# Designing a minibinder against a mycobacterial DUF1842 protein

The residue to get your bearings from is a leucine, flanked by an arginine and a glutamate on a target strand whose backbone is open to pairing. The target is a DUF1842 domain-containing protein from Mycobacterium sp., possibly just one domain of it, and the binder is a 74-residue minibinder. Every structure and binding verdict here comes from prediction, not measurement.

Target sequence: MNPETPGLHPHYTLICDDVRLELGNRFSLIGVFQNIVTAQLPISLVKLAAVTYWHGQGTGAAQVRVVSPDRTEVIVISEPTTIDLPAGGFTHNVVLFVNVALQREGTYWVQTLLDSKVVGEVPFSVVLQQPESA

Starting binder: MIKDIELIGDELKVTFEDDDGEEAEILVSLQIQDDTVALTLNPEPEELKKNLSTVQVSFAEIAEKALEEAKKQQ

Computed backbone of the complex, before any changes:
Amino acid sequence: MNPETPGLHPHYTLICDDVRLELGNRFSLIGVFQNIVTAQLPISLVKLAAVTYWHGQGTGAAQVRVVSPDRTEVIVISEPTTIDLPAGGFTHNVVLFVNVALQREGTYWVQTLLDSKVVGEVPFSVVLQQPESA
Amino acid sequence: MIKDIELIGDELKVTFEDDDGEEAEILVSLQIQDDTVALTLNPEPEELKKNLSTVQVSFAEIAEKALEEAKKQQ
């Protein structure tokens, strides 16, 4: 195990409906999900939160974006936020998107950017549920 | 409890107050693009490192109040 890795690293990203600030510098992740089942498309997600755990050392501009299943369309992207960590540093970065338009079914990607480069991604699926499917 | 929200350019200054009257402030980046809103919490807000005894708030609550404030400041 390397006790200290150079640079800034997004250890994980979780997607959920909302994030709540709790007593004692805690976060509650509300409605962690991996798929959305809908009766019709297009839909607008009222809320989509992404929580990224960063660790390492350094300074960089972080963004989160949601891209289409074929990765050709950026649906939403956050403004750059500076992550600035000392040696052995770590922090959470929380982004909430409100009213995210999803046009089609498929696997969407929530991507984490550092200085405009994709450094991580997590999928979620949108599934159109048809009545009487066989 | 959210005590106050002030929109300053593209940032929200959100003030929290607990039952003991202790206050904390955070800066939340706000971006509105068409019908989509993005809120970003600065990574190490010193105000939230305080162990406030009664403050619990969701980002959705902050977003709702931020949209109300943005409409008032046209």
């Amino acid at each position: 195990m390397n006790p200290e890795t150079p640079g800034l690293h997004p250890h994980y990203t979780l997607i959920c409906d909302d994030v709540r600030l709790e007593l004692g510098n805690r976060f509650s992740l509300i409605g962690v999900f991996q798929n959305i089942v809908t009766a019709q498309l297009p839909i607008s997600l009222v809320k989509l939160a992404a929580v990224t755990y960063w660790h390492g050392q350094g300074t960089g501009a972080a963004q989160v974006r949601v891209v289409s299943p074929d990765r050709t369309e950026v649906i939403v992207i956050s403004e750059p936020t500076t992550i600035d960590l000392p040696a052995g540093g770590f922090t959470h970065n929380v982004v909430l998107f409100v009213n995210v338009a999803l046009q089609r079914e498929g696997t969407y990607w929530v991507q984490t950017l550092l200085d405009s480069k994709v450094v991580g991604e997590v999928p979620f699926s949108v599934v159109l549920q048809q009545p009487e499917s066989a | 409890m959210i005590k106050d929200i002030e929109l300053i350019g593209d940032e929200l200054k959100v003030t929290f107050e607990d039952d003991d009257g202790e206050e904390a402030e955070i800066l939340v980046s706000l971006q509105i693009q068409d019908d989509t809103v993005a809120l970003t919490l600065n990574p190490e807000p010193e105000e939230l490192k305080k162990n406030l005894s009664t403050v619990q708030v969701s980002f959705a609550e902050i977003a709702e109040k931020a949209l109300e404030e943005a409409k008032k400041q046209q």

I label target residues as such, and all others belong to the binder. At the start, V37, L39 and L41 on the binder's fourth strand pair with the backbone of target V98, L96 and V94. V57 on the fifth strand and F59 in the helix pair with target L21, the leucine above, and V19. Each mutant is made from the working design, meaning the best so far, and compared with it.

## Where the helix meets the target

The first mutant combines F16W, K49N and F59Y. F16 has no steady target contact, K49 leans on target N25, and F59 sits among target V19, L21, V94 and L96. Modeling suggests that the binder loses much of its affinity. No reliable pose emerges, so there are no new contacts to read. A hydroxyl may be unwelcome in that greasy patch, though the other swaps could be responsible.

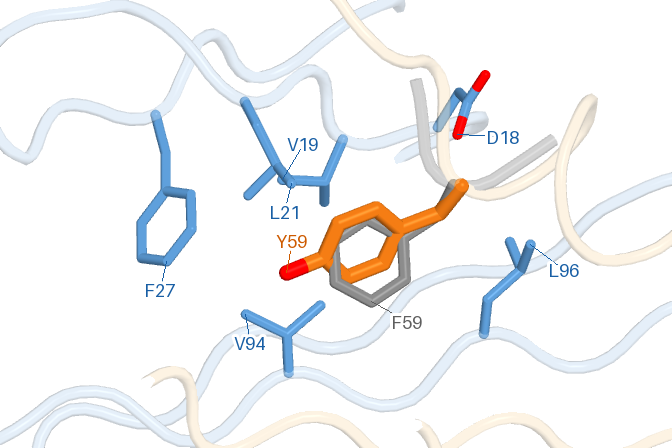
F59Y beside target D18, V19, L21, F27, V94 and L96, with the old side chain gray, the new one orange and target residues blue. Dashes in these pictures mark polar contacts in a single prediction; some don't hold up in repeat predictions, and the text doesn't count them.

Next come P43K, V57I and F59N. P43 grazes target T91 and H92, V57 rests on target L21, and F59 covers the hydrophobic patch. The model expects binding to fall sharply and cannot place the binder with confidence. My guess is that a small, polar asparagine leaves the patch poorly covered.

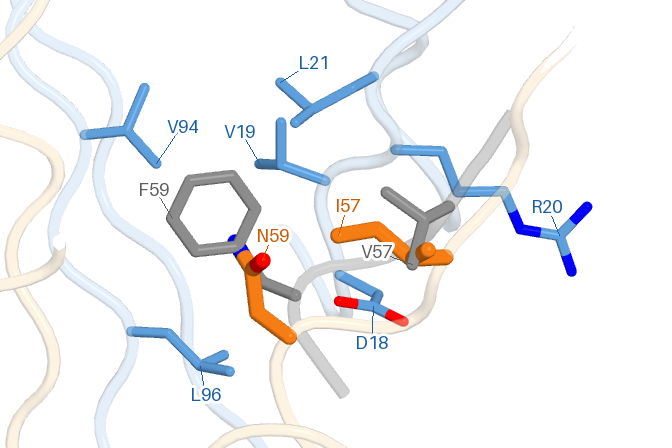
F59N and V57I with target D18, V19, R20, L21, V94 and L96.

L39K with F59W changes the backbone partner of target L96 along with the ring that lies against it. Think of this pair as a large predicted downgrade. The binding mode is uncertain, but lysine would bring charge to a nonpolar stretch, and tryptophan may need more room than phenylalanine has.

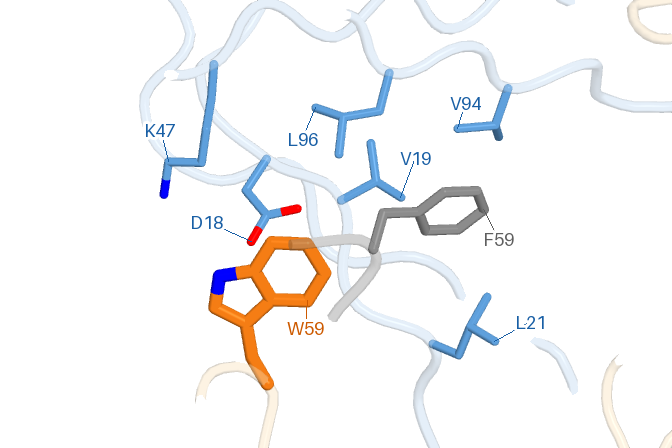
F59W, laid onto the earlier design's pose, with target D18, V19, L21, K47, V94 and L96.

D35T and A60N replace residues whose backbones hydrogen-bond to target N99 and D18, respectively. This mutant is predicted to bind less strongly than the working design, by a smaller margin than the earlier ones. It has no dependable pose. Both bonds could in principle survive a swap, so the old contacts do not explain the loss.

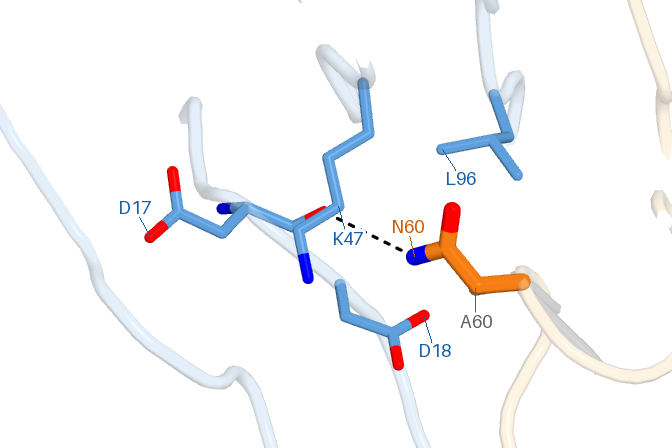
A60N with target D17, D18, K47 and L96.

## Along the fourth strand

A38S comes with L48M. The alanine's methyl lies against target F97, while the L48 backbone bonds to target N25. Following these swaps, the modeled complex shows badly impaired binding and no settled arrangement. Serine may be a poorer neighbor for an aromatic ring, but its effect cannot be separated from methionine's.

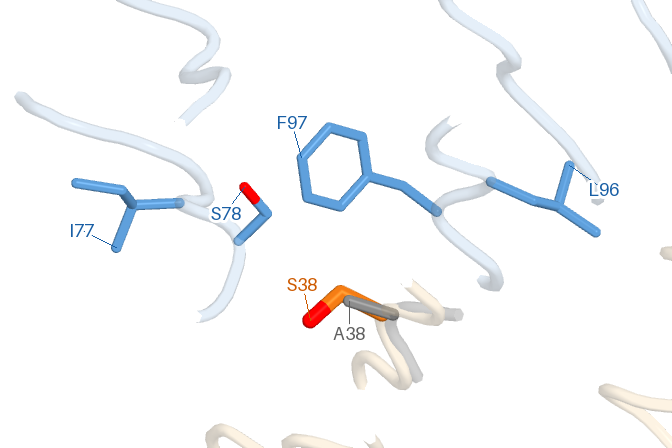
A38S with target I77, S78, L96 and F97.

A38P and E44P put prolines at that same contact with target F97 and at a loop position with no lasting contact. The computed call is strongly unfavorable, with no trustworthy pose. Proline lacks a backbone NH and restricts the chain, so at position 38 it probably distorts the pairing strand.

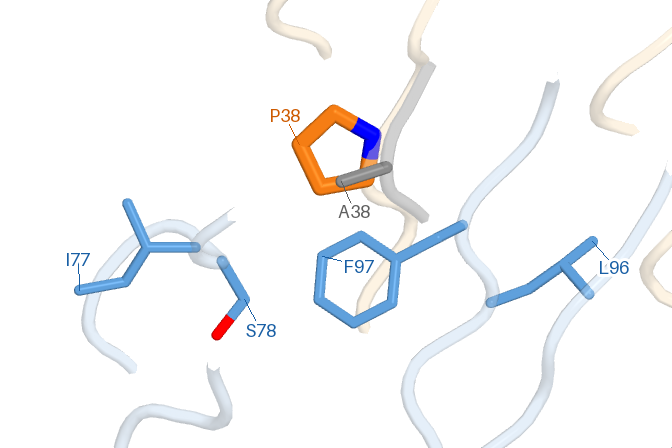
A38P with target I77, S78, L96 and F97.

Now take L39F, K50V and S58N. L39 pairs with target L96, K50 has no regular partner, and S58 bonds to target D18 while touching target R20. Modeling points to a large loss of affinity and leaves the binder's position unresolved. A ring at 39 might crowd the paired strands, or asparagine might miss the bond that serine makes.

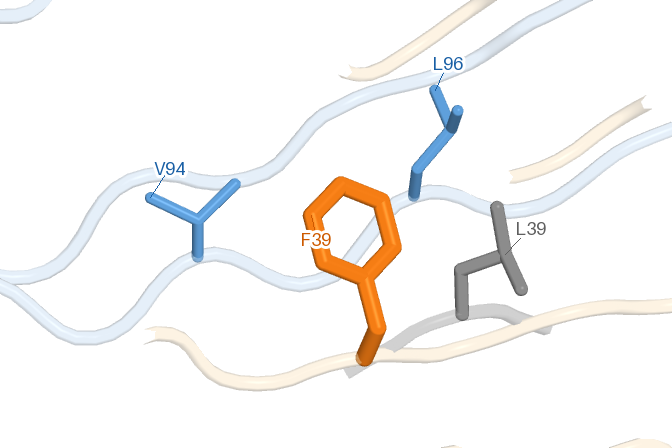
L39F with target V94 and L96.

L39Q, L41I and V55E alter the backbone partners of target L96 and V94, plus a valine that only brushes target L21, E22 and L23. Binding is expected to drop steeply, and no convincing complex forms in the model. Polar side chains may suit this nonpolar surface poorly, and isoleucine's branching could matter too.

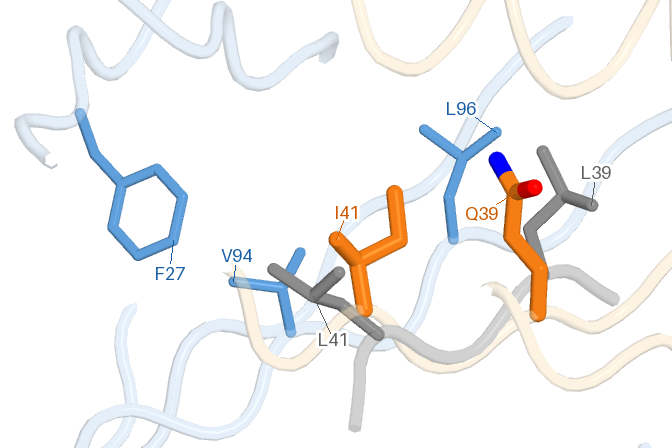
L39Q and L41I with target F27, V94 and L96.

Q31K is paired with L41Y. Q31 bonds to the backbone of target I77 and E79 and lies against the latter, while L41 pairs with target V94. Think of these swaps as a large predicted upgrade, and this mutant becomes the working design.

Y41 keeps the backbone pairing and also reaches target L21 and F27. K31 retains the bond to target I77 and the packing on target E79. F59 gives up its bond to target D18 and its contact with target L21. Plausibly, the tyrosine ring adds hydrophobic coverage that leucine could not reach, while lysine suits its acidic neighbor. Neither swap is tested alone.

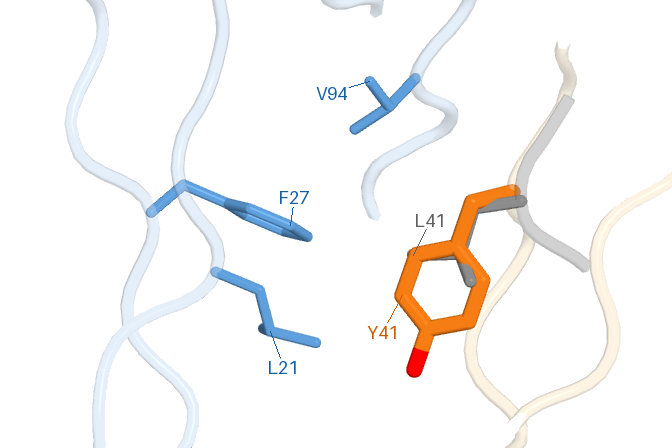
L41Y with target L21, F27 and V94.

## The long loop and the neighboring core

L48M and A63L change a loop leucine resting on target N25 and a helix alanine just within reach of target L96 and V98. The mutant is predicted to bind far more weakly than the working design.

M48 touches target N25 and F27, L63 meets target V98, and the loop gains contacts with target N25, L85 and T91. Meanwhile, packing is lost between V37 and target V98, Y41 and target L21, and Q56 and target L23. The new side chains may shift the binder, trading central packing for less useful contacts at the rim.

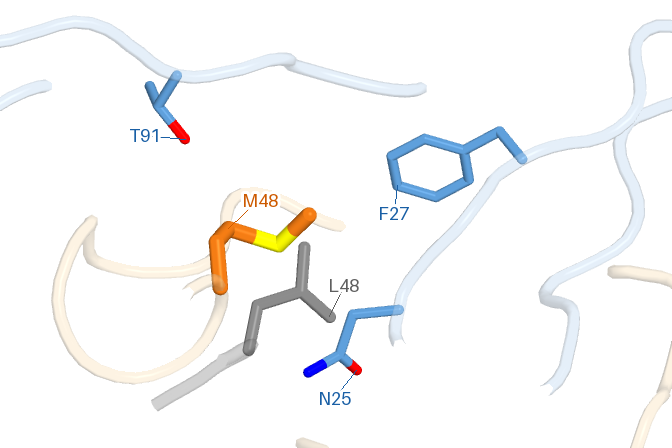
L48M with target N25, F27 and T91, the old binder laid onto the new pose.

T36Q, Y41D and F59R arrive together. T36 touches target V76 and bonds to the backbone of target N99. Y41 covers target L21 and F27, and F59 covers target V19, F27, V94 and L96. After these swaps, predicted binding is severely impaired and the pose is unreliable. The likeliest cost is putting charges where aromatic rings covered hydrophobic surface.

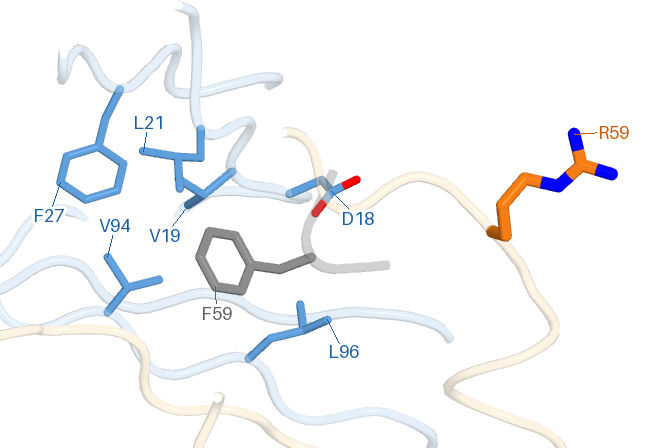
F59R, laid onto the earlier design's pose, with target D18, V19, L21, F27, V94 and L96.

L48Q and Q56S replace the leucine on target N25 and a glutamine that bonds to target E22 and leans on target L23. The computed call is about neutral, so the working design stays.

Q48 holds no steady contact and L52 leaves target N25, while S56 now bonds to target R20. P43 settles on target F27, and V55 pairs with the backbone of target L23. The gains and losses may simply cancel.

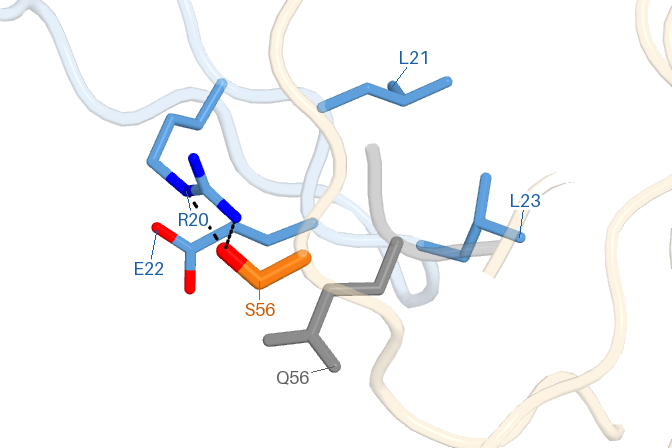
Q56S with target R20, L21, E22 and L23.

V37L and L39K change residues that both pair with and rest against target V98 and L96, respectively. Modeling suggests a heavy loss of affinity, without a credible pose. Every mutant that replaces L39 fares badly in the predictions, which hints that an aliphatic side chain belongs there, although other swaps always come along.

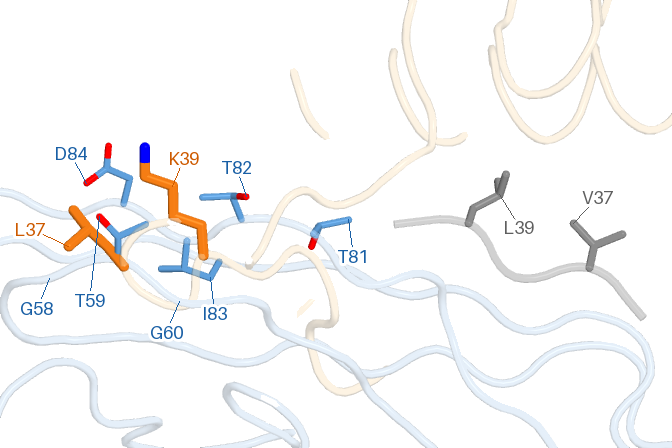
V37L and L39K, laid onto the earlier design's pose, with target G58, T59, G60, T81, T82, I83 and D84.

## The flanks of the paired strands

Consider D10K with T40S. D10 sits near target E79, which is also negative, and T40 lies against target T81 and V95. The model expects binding to rise, and both swaps join the working design.

K10 forms a salt bridge with target E79, and S40 hydrogen-bonds to target N93. The Y41 backbone also bonds to target N93 and P43 meets target F27, while K31 loses its bond to target I77. Turning repulsion into attraction is an appealing explanation, but the new bonds around the serine could contribute as well.

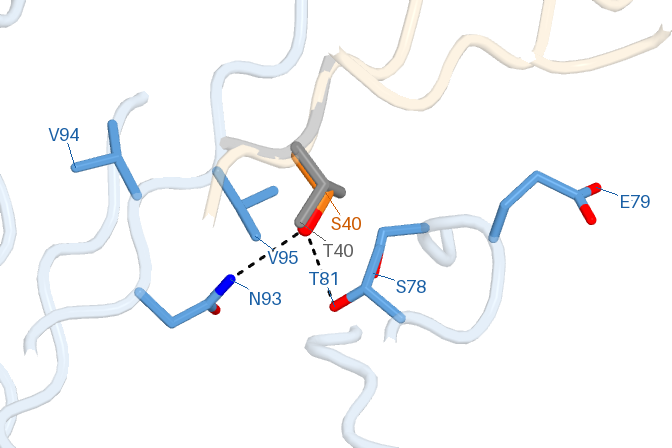
T40S with target S78, E79, T81, N93, V94 and V95.

Another mutant carries V55L, Q56S and E64F. V55 touches target L21, Q56 bonds to target E22 and touches target L23, and E64 has no steady partner. Count this as a predicted upgrade, with all three swaps carried forward.

L55 spreads over target L21, E22 and L23 and pairs with the backbone of the last. S56 bonds to target R20 and E22, and F64 covers target V46 and V98. F16 and I26 now reach target L21 and E44 bonds to target N25, though L39 and Y41 stop packing against target L96 and L21, respectively. Since Q56S also appears in a neutral mutant, I suspect the added hydrophobic coverage, but nothing isolates it.

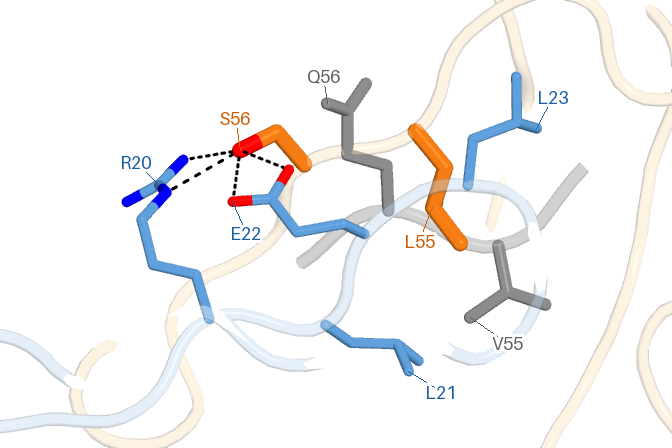
Q56S and V55L with target R20, L21, E22 and L23.

K31H and D35T alter the lysine lying against target E79 and the aspartate whose backbone bonds to target N99. In the model, this mutant binds less strongly than the working design. H31 keeps the packing and adds a hydrogen bond to target E79, and T35 keeps the backbone bond, so the contacts do not explain the drop. Histidine's mostly neutral ring might matter, as might D35T, which appears only in mutants predicted to be weaker.

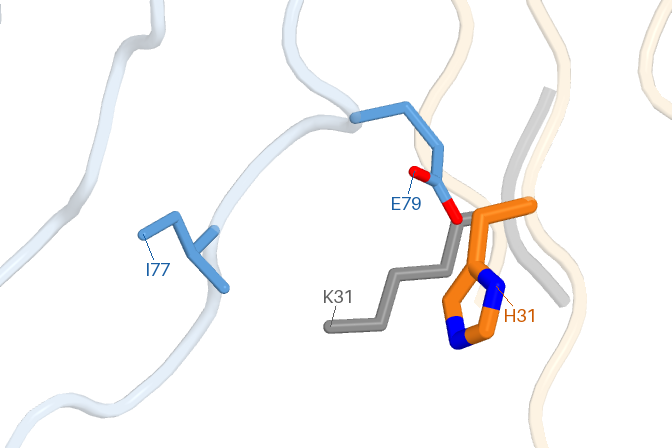
K31H with target I77 and E79.

Then there are V37I, N42G and L55V. V37 pairs with and touches target V98, N42 bonds to target T81, N93 and the backbone of target T82, and L55 spans target L21 to L23. Following these swaps, the modeled complex shows greatly impaired binding.

I37 keeps valine's contacts, G42 offers only a backbone bond to target N93, and V55 stays paired but packs only against target L21. F16 and I26 leave target L21, and P43 moves from target F27 to target T91. New bonds from S40 to target T81 and from S53 to target G24 apparently cannot make up for the missing amide and the thinner packing.

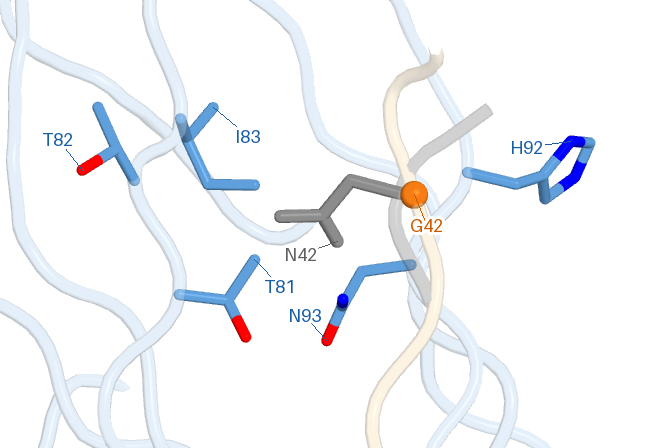
N42G with target T81, T82, I83, H92 and N93.

## The interface as a whole

The best design carries D10K, Q31K, T40S, L41Y, V55L, Q56S and E64F. It is predicted to bind far better than the start, and its modeled interface is confident.

Final sequence: MIKDIELIGKELKVTFEDDDGEEAEILVSLKIQDDTVALSYNPEPEELKKNLSTLSVSFAEIAFKALEEAKKQQ

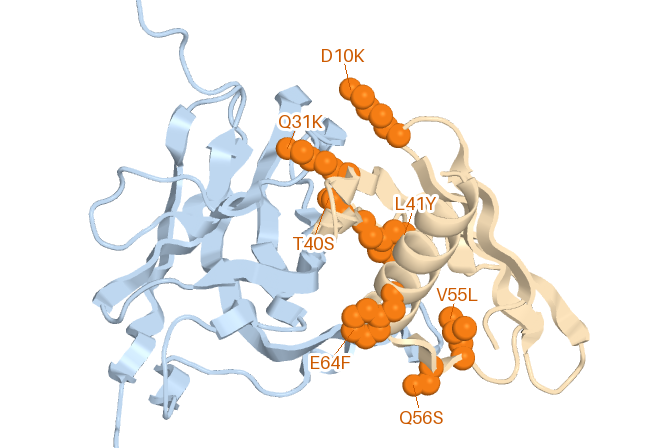
The final complex, with the target pale blue, the binder pale orange and side chains that differ from the start as orange spheres.

The predictions favor a binder that pairs with both target strands, using positions 37, 39 and 41 along target V94 to V98, and 55, 57 and 59 along target V19 to L23. Hydrophobic side chains then cover the adjoining surface: phenylalanine at 59 and 64, tyrosine at 41, leucine at 55, valine at 37, and a small alanine at 38 against target F97. Leucine is best kept at 39. Around that core, the favored residues are lysines at 10 and 31 near target E79, and short hydrogen-bonding side chains, with asparagine at 42 and serine at 40, 56 and 58.

Because the swaps all come in groups, these preferences are inferences. The predictions argue against charge or added polarity at 39 and 59, bulkier rings at either, an acid at 41 or 55, proline in the pairing strand and glycine at 42. They also discourage chasing rim contacts at the expense of packing around target L21 and V98.